The target was an SH3 domain-containing protein from Streptomyces.

Target sequence: MSVDRVEKVESTESTESTESSESAGTAAAVTTVAIDYYPVAPGVRLNVRSGPGTGYSVVKVLAEGVQVPIFCQTPGTSVSGPYGTSNIWDNIGGGQFVSDAYVHTGSDGYVASRCA

Its site combined strands and loops, offering aromatic and aliphatic side chains beside exposed backbone. A 69-residue helical minibinder met it through its first two helices and the loop that followed.

Starting binder: SAKEREKAFMEQMKPGVEEALKEGLIKKYDPKDSQYFMDYLIDALKEAPGVKTPEALLAALKKLAAKKQ

Structure prediction before any mutation:
């Protein structure tokens, strides 16, 4: 065989599209809401607060590695954590917020829509 | 919007919470207080990463109940 080149129709581009926005993807479950989860940093406990800042009441505390959903993100009190200093707060639902400085999103910036 | 996504996700997962109540896996639920749902969701996420369906939520809550036994 003197030909060693393979022409492959690569599909990497289609996998980078927001496939999670397809509501018909799980026909058996009829579920339409896609939410991404992100873990609490190792070695820390994470305060869950009633708003986007350290001035809001702590409603519960999460252990390291616990995954949280991020429904939206908004600026608030600056907090220093394992991933640096950040003013981003993650709305994890039910009026509950955590500082993004303690959540492993793989990004220094926003990974979800801004809160209204 | 984010609020609409949150509400829709709560409604999507609601059958799992209701079944968990029915089976005695959880003790308190108020459908008007989203904090109950989020508390149970966070507890479920301790047992199973990526809970996104009512079936997965129920399964994770079953695991939690079994651990308490």
């Amino acid at each position: 065989m003197s030909v060693d080149r393979v022409e492959k129709v690569e599909s990497t581009e289609s996998t980078e599209s927001t496939e999670s926005s397809e509501s018909a993807g799980t026909a058996a479950a009829v579920t339409t809401v896609a939410i991404d989860y992100y873990p609490v940093a190792p070695g820390v406990r994470l305060n869950v607060r009633s708003g986007p800042g350290t001035g809001y009441s702590v409603v519960k505390v999460l252990a390291e590695g616990v995954q949280v959903p991020i429904f939206c993100q908004t600026p608030g009190t600056s907090v220093s954590g394992p991933y640096g200093t950040s003013n981003i707060w993650d709305n994890i639902g039910g009026g509950q917020f955590v500082s993004d400085a303690y959540v492993h999103t793989g990004s220094d910036g926003y990974v979800a829509s801004r809160c209204a | 919007s984010a609020k609409e996504r949150e509400k829709a996700f709560m409604e999507q997962m609601k059958p799992g919470v209701e079944e968990a109540l029915k089976e005695g896996l959880i003790k308190k639920y108020d459908p008007k207080d989203s904090q109950y749902f989020m508390d149970y969701l966070i507890d479920a996420l301790k047992e199973a990463p990526g809970v996104k369906t009512p079936e997965a939520l129920l399964a994770a809550l079953k695991k939690l109940a079994a651990k308490k036994q």

Every structure and binding outcome here came from computation, not experiment. Each candidate was made from the template, the best design so far, and compared with it.

## Candidate 1

With valine 51 changed to lysine and proline 54 to isoleucine, predicted binding fell sharply. The binder's loop residue Val51 had formed a backbone hydrogen bond with the target's Tyr37, while Pro54 in helix 3 had no steady contact. The variant could not be placed reliably, leaving the cause unclear.

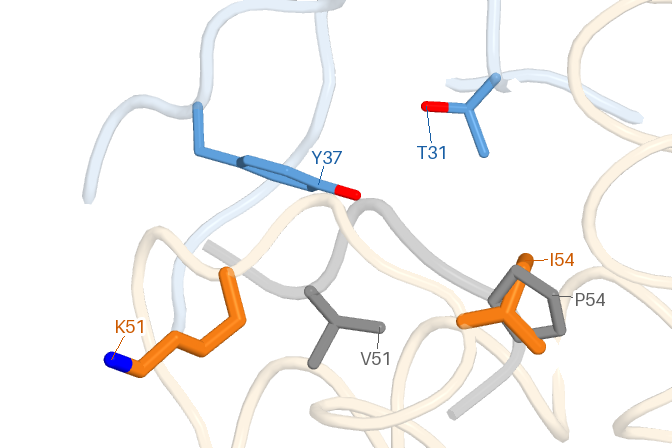
Lys51 and Ile54, overlaid on the earlier pose near target Thr31 and Tyr37, with old side chains gray, new ones orange and target residues blue. Each close-up shows one of several predicted models, with close polar atoms joined by dashes; the text counts only contacts that most of the models share.

## Candidate 2

Set against the template, the variant with isoleucine 42 to leucine and proline 49 to isoleucine was indistinguishable in predicted binding. Leu42 in helix 2, like its isomer, only grazed the target around Lys60, Leu62 and Val66. Loop position 49 still just brushed the target's Gln67.

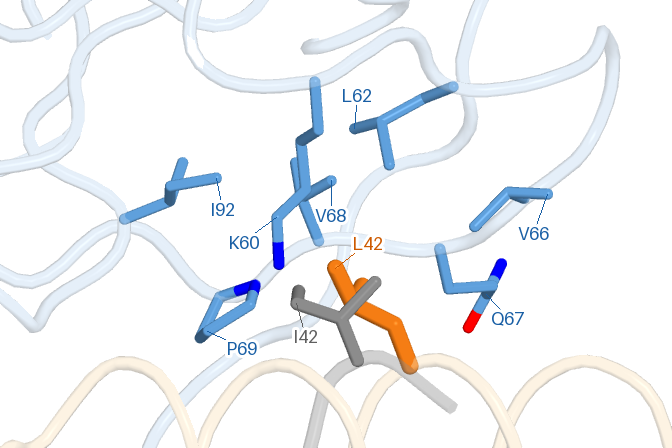
Isoleucine 42 to leucine, near target Lys60, Leu62, Val66 and Ile92.

## Candidate 3

Substituting glutamate 6 to proline and leucine 45 to valine greatly weakened predicted binding. Glu6 in helix 1 had rested against the target's Phe71 and Gly93 and hydrogen-bonded to its Gly94 backbone, and Leu45 in helix 2 had leaned on the target's Tyr37. No dependable pose emerged. Proline may have distorted the helix, or valine may have been too short.

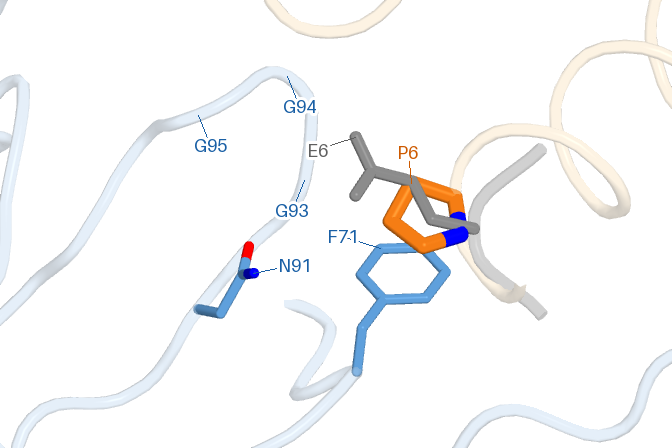
Glutamate 6 to proline, overlaid on the earlier pose near target Phe71, Gly93 and Gly94.

## Candidate 4

With isoleucine 42 to tyrosine and leucine 45 to phenylalanine, modelled binding went down. Yet Tyr42 packed against the target's Lys60, Leu62, Val66, Val68 and Ile92, hydrogen-bonding to the Ile92 backbone, and Phe45 reached beyond the target's Tyr37 to Gln67 and Pro69. The binder's Met38 lost the target's Phe71, so the rings may have shifted helix 2. More contact did not mean a better fit.

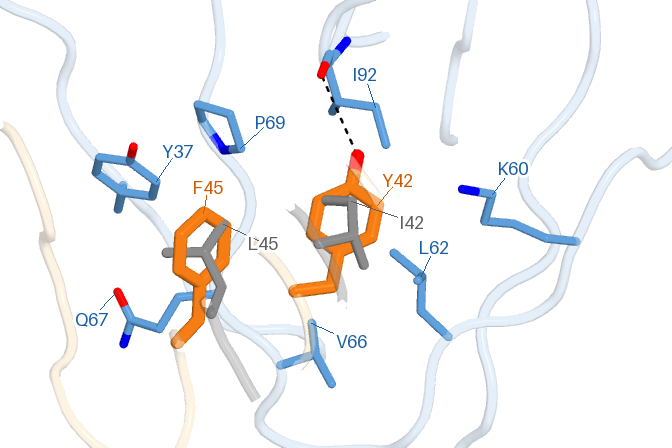
Tyr42 and Phe45, near target Tyr37, Lys60, Leu62, Pro69 and Ile92.

## Candidate 5

The variant with isoleucine 42 to valine and lysine 46 to glutamine proved superior in predicted binding and became the template. Val42 settled against the target's Lys60, Ile92 and Gln96, while position 46, also in helix 2, moved from the target's Val66 to Leu62. The binder's Gln35, Met38 and Asp39 gained hydrogen bonds to the target's Gly94, Gln96 and Lys60, respectively, although Arg5 and Lys52 lost bonds to the target backbone. The smaller valine may have let the helix seat more closely, but neither substitution was tested alone.

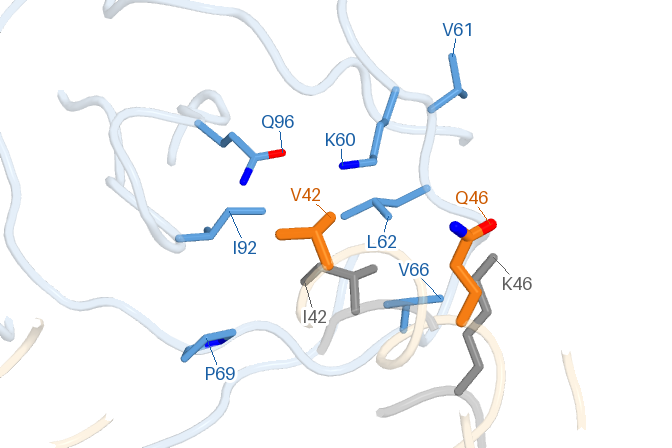
Val42 and Gln46, near target Lys60, Leu62, Ile92 and Gln96.

## Candidate 6

Changing leucine 41 to tyrosine and valine 51 to isoleucine strengthened predicted binding, and both were carried forward. Leu41 in helix 2 had packed on the target's Phe71. Tyrosine kept that contact, added the target's Pro69 and hydrogen-bonded to its Tyr37, as suits a ring tipped with a hydroxyl. Ile51 preserved the backbone bond to that same tyrosine. Tyr41 was thus the likelier contributor, and the gain came despite the binder's Asp39 losing its salt bridge to the target's Lys60.

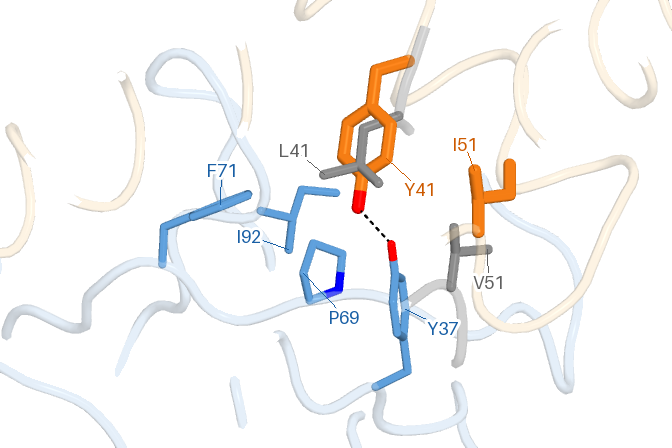
Tyr41 and Ile51, near target Tyr37, Pro69 and Phe71.

## Candidate 7

With alanine 2 to methionine and tyrosine 40 to tryptophan, computed binding dropped steeply. Ala2 in helix 1 had only skimmed the target, whereas Met2 packed on its Cys72 and Cys115. Position 40 in helix 2 had no steady contact either way. The contacts did not explain the loss.

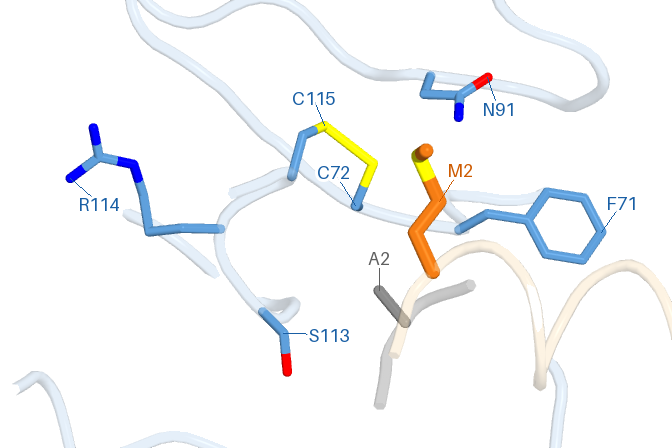
Alanine 2 to methionine, near target Phe71, Cys72 and Cys115.

## Candidate 8

The variant with glutamate 6 to aspartate, tyrosine 41 to asparagine and aspartate 43 to glutamate was far inferior in predicted binding. In the template, Glu6 had hydrogen-bonded to the target's Asn91 and Gly94, Tyr41 had covered its Pro69 and Phe71, and Asp43 in helix 2 had formed a salt bridge with its Lys60. With no reliable pose, the shorter acid, missing ring and longer acid all remained possible causes.

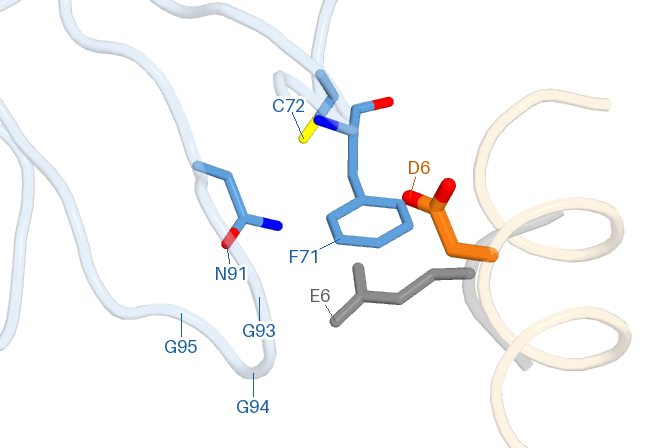
Glutamate 6 to aspartate, overlaid on the earlier pose near target Phe71, Asn91 and Gly94.

## Candidate 9

Substituting tyrosine 41 to valine and glutamine 46 to phenylalanine severely weakened predicted binding. Val41 kept none of the tyrosine's steady contacts, probably lacking the reach. Phe46 extended from the target's Leu62 to Ala63 and Val66, but that extra packing did not rescue the design.

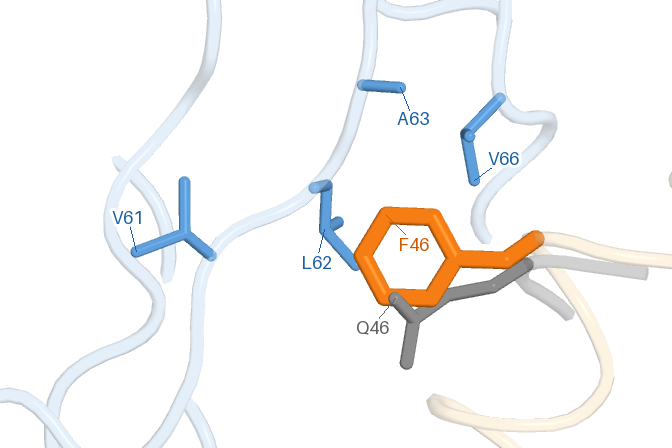
Glutamine 46 to phenylalanine, near target Leu62, Ala63 and Val66.

## Candidate 10

With glutamate 4 to alanine, arginine 5 to lysine and lysine 52 to arginine, predicted binding went up, giving a new template. Position 4 stayed clear of the target. Lys5 in helix 1 kept the hydrogen bond to the target's Ala34 backbone and added packing on its Val33. Loop residue Arg52 still lay against the target's Tyr37 and restored a bond to its Ile35 backbone, plausibly through arginine's broader hydrogen-bonding group. The credit could not be divided.

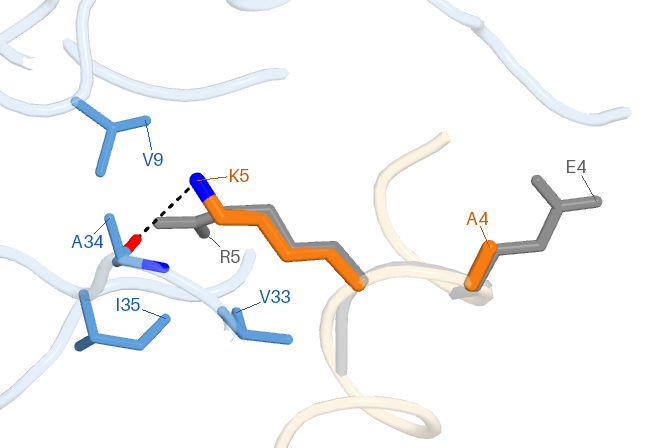
Arginine 5 to lysine and glutamate 4 to alanine, with the old binder overlaid on the new pose near target Val33, Ala34 and Ile35.

## Candidate 11

Compared with the template, the variant with glutamate 6 to methionine and glutamine 46 to isoleucine was much poorer in modelled binding. Met6 still packed on the target's Phe71 but lost the hydrogen bonds to Asn91 and Gly94. Ile46 kept the contact with the target's Leu62, making the missing carboxylate the likelier problem.

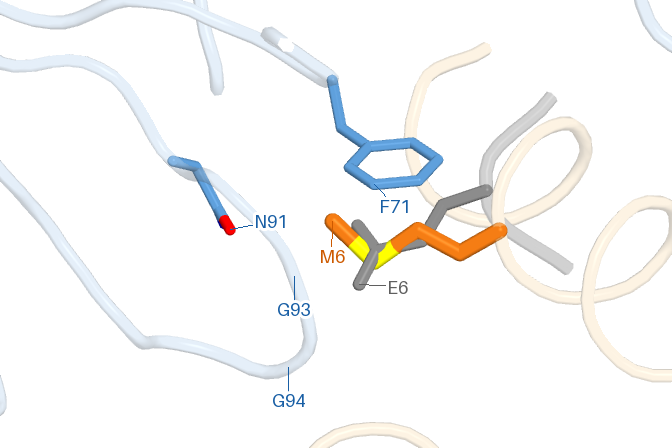
Glutamate 6 to methionine, near target Phe71, Asn91 and Gly94.

## Candidate 12

Changing serine 1 to asparagine, glutamate 6 to aspartate and aspartate 39 to tyrosine greatly weakened predicted binding. Position 1 remained out of steady contact. Asp6 hardly reached the target's Phe71 and lost glutamate's hydrogen bonds, suggesting that charge without length was insufficient. Position 39 in helix 2 also traded its backbone bond with the target's Lys60 for packing on Gln96.

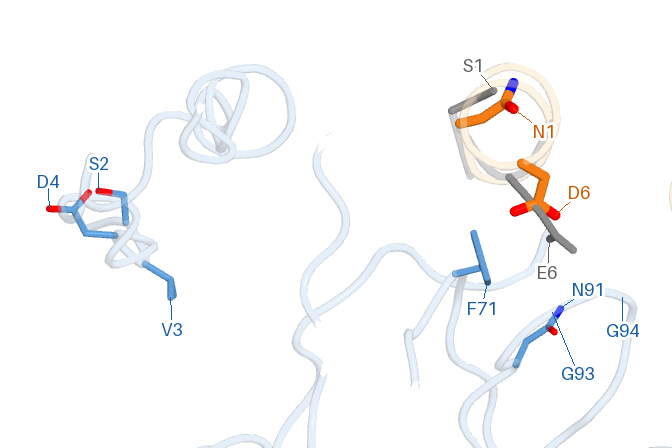
Asp6 and Asn1, with target Asp4, Phe71, Asn91 and Gly94.

## Candidate 13

With lysine 14 to arginine and alanine 60 to glycine, predicted binding stayed about level. These binder positions, in helices 1 and 3, had no steady target contact before or after. Contacts shifted elsewhere, including the loss of Leu45's packing on the target's Val68, without evident net cost.

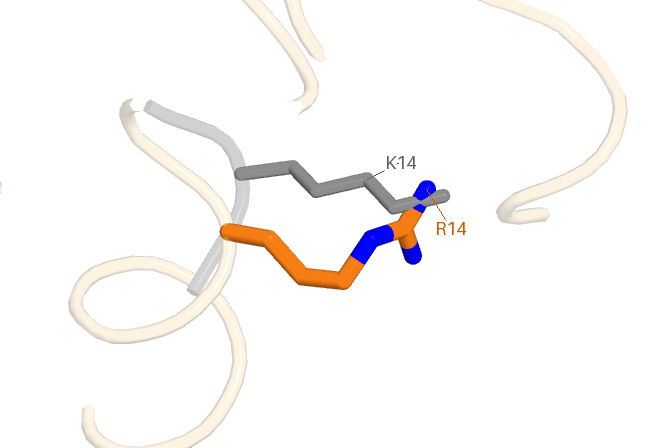
Lysine 14 to arginine, with no target residue close enough to draw.

## Candidate 14

The variant with methionine 10 to lysine, lysine 32 to serine and alanine 60 to glycine fell far below the template in predicted binding. None of these positions steadily touched the target in either design, so contacts offered little explanation. A charge replacing methionine in helix 1 might have disturbed the binder's own packing.

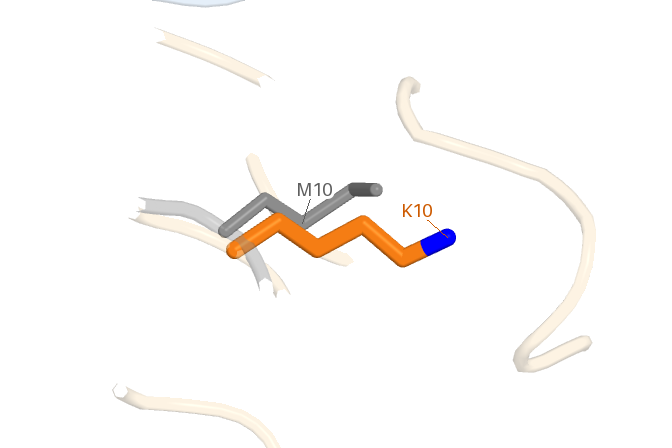
Methionine 10 to lysine, with no target residue close enough to draw.

## Candidate 15

Substituting methionine 10 to lysine, alanine 48 to glutamate and alanine 60 to glycine weakened predicted binding. Again, none contacted the target steadily. Gly60 had been tolerated in candidate 13, so suspicion fell on the recurring Lys10, though loop residue Glu48 could not be excluded.

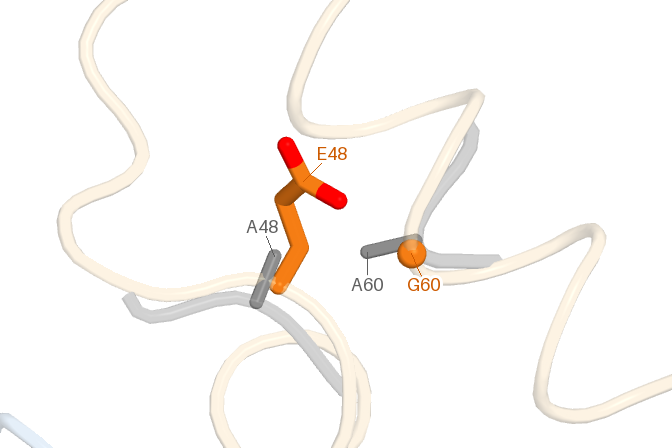
Glu48 and Gly60, with no target residue close enough to draw.

## Candidate 16

With lysine 7 to aspartate, lysine 32 to serine and glutamine 35 to lysine, computed binding went down. Positions 7 and 32 made no steady contact. Gln35 in helix 2 had packed on the target's Gly94 and hydrogen-bonded to its backbone, and lysine did neither. Losing that amide may have contributed.

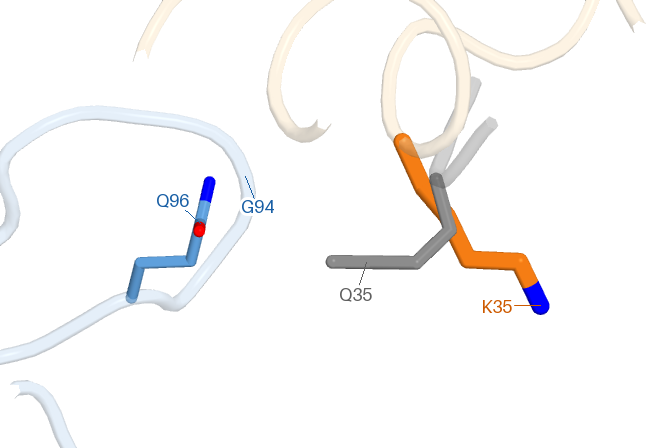
Glutamine 35 to lysine, near target Gly94 and Gln96.

## The resulting design

Candidate 10 was the best overall, carrying Ala4, Lys5, Tyr41, Val42, Gln46, Ile51 and Arg52. Its interface was confidently modelled, and its predicted binding far exceeded that of the starting design.

Final binder: SAKAKEKAFMEQMKPGVEEALKEGLIKKYDPKDSQYFMDYYVDALQEAPGIRTPEALLAALKKLAAKKQ

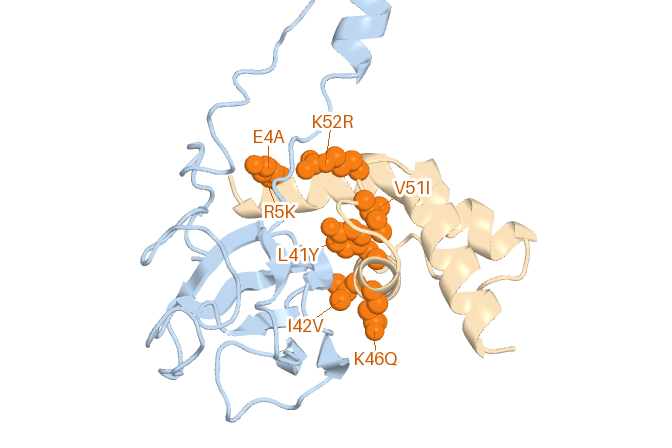
The final complex, with the target pale blue, the binder pale orange and side chains differing from the start as orange spheres.

## What the target wanted

Because substitutions came in groups, individual preferences remained inferences. In the binder's helix 1, the predictions favored a long acid at position 6, reaching the target's Asn91 and Gly94. Beside it, Lys5 and Gln12 hydrogen-bonded to the target backbone, and the untested Phe9 covered the target's Val33, Ile35 and Phe71.

In helix 2, they favored tyrosine at 41, spanning the target's Tyr37, Pro69 and Phe71, with compact valine at 42, leucine at 45 and glutamine at 35 and 46. Met38 lay on the target's Gly93 and Gly94, while Asp39 and Asp43 engaged its Lys60. In the following loop, they favored a branched hydrophobic residue at 51 and arginine at 52, both meeting the target's Tyr37.

The predictions argued against replacing Glu6, shrinking Tyr41, placing aromatic rings at 42 and 45 together, or assuming that residues away from the interface, such as Met10, were free to change.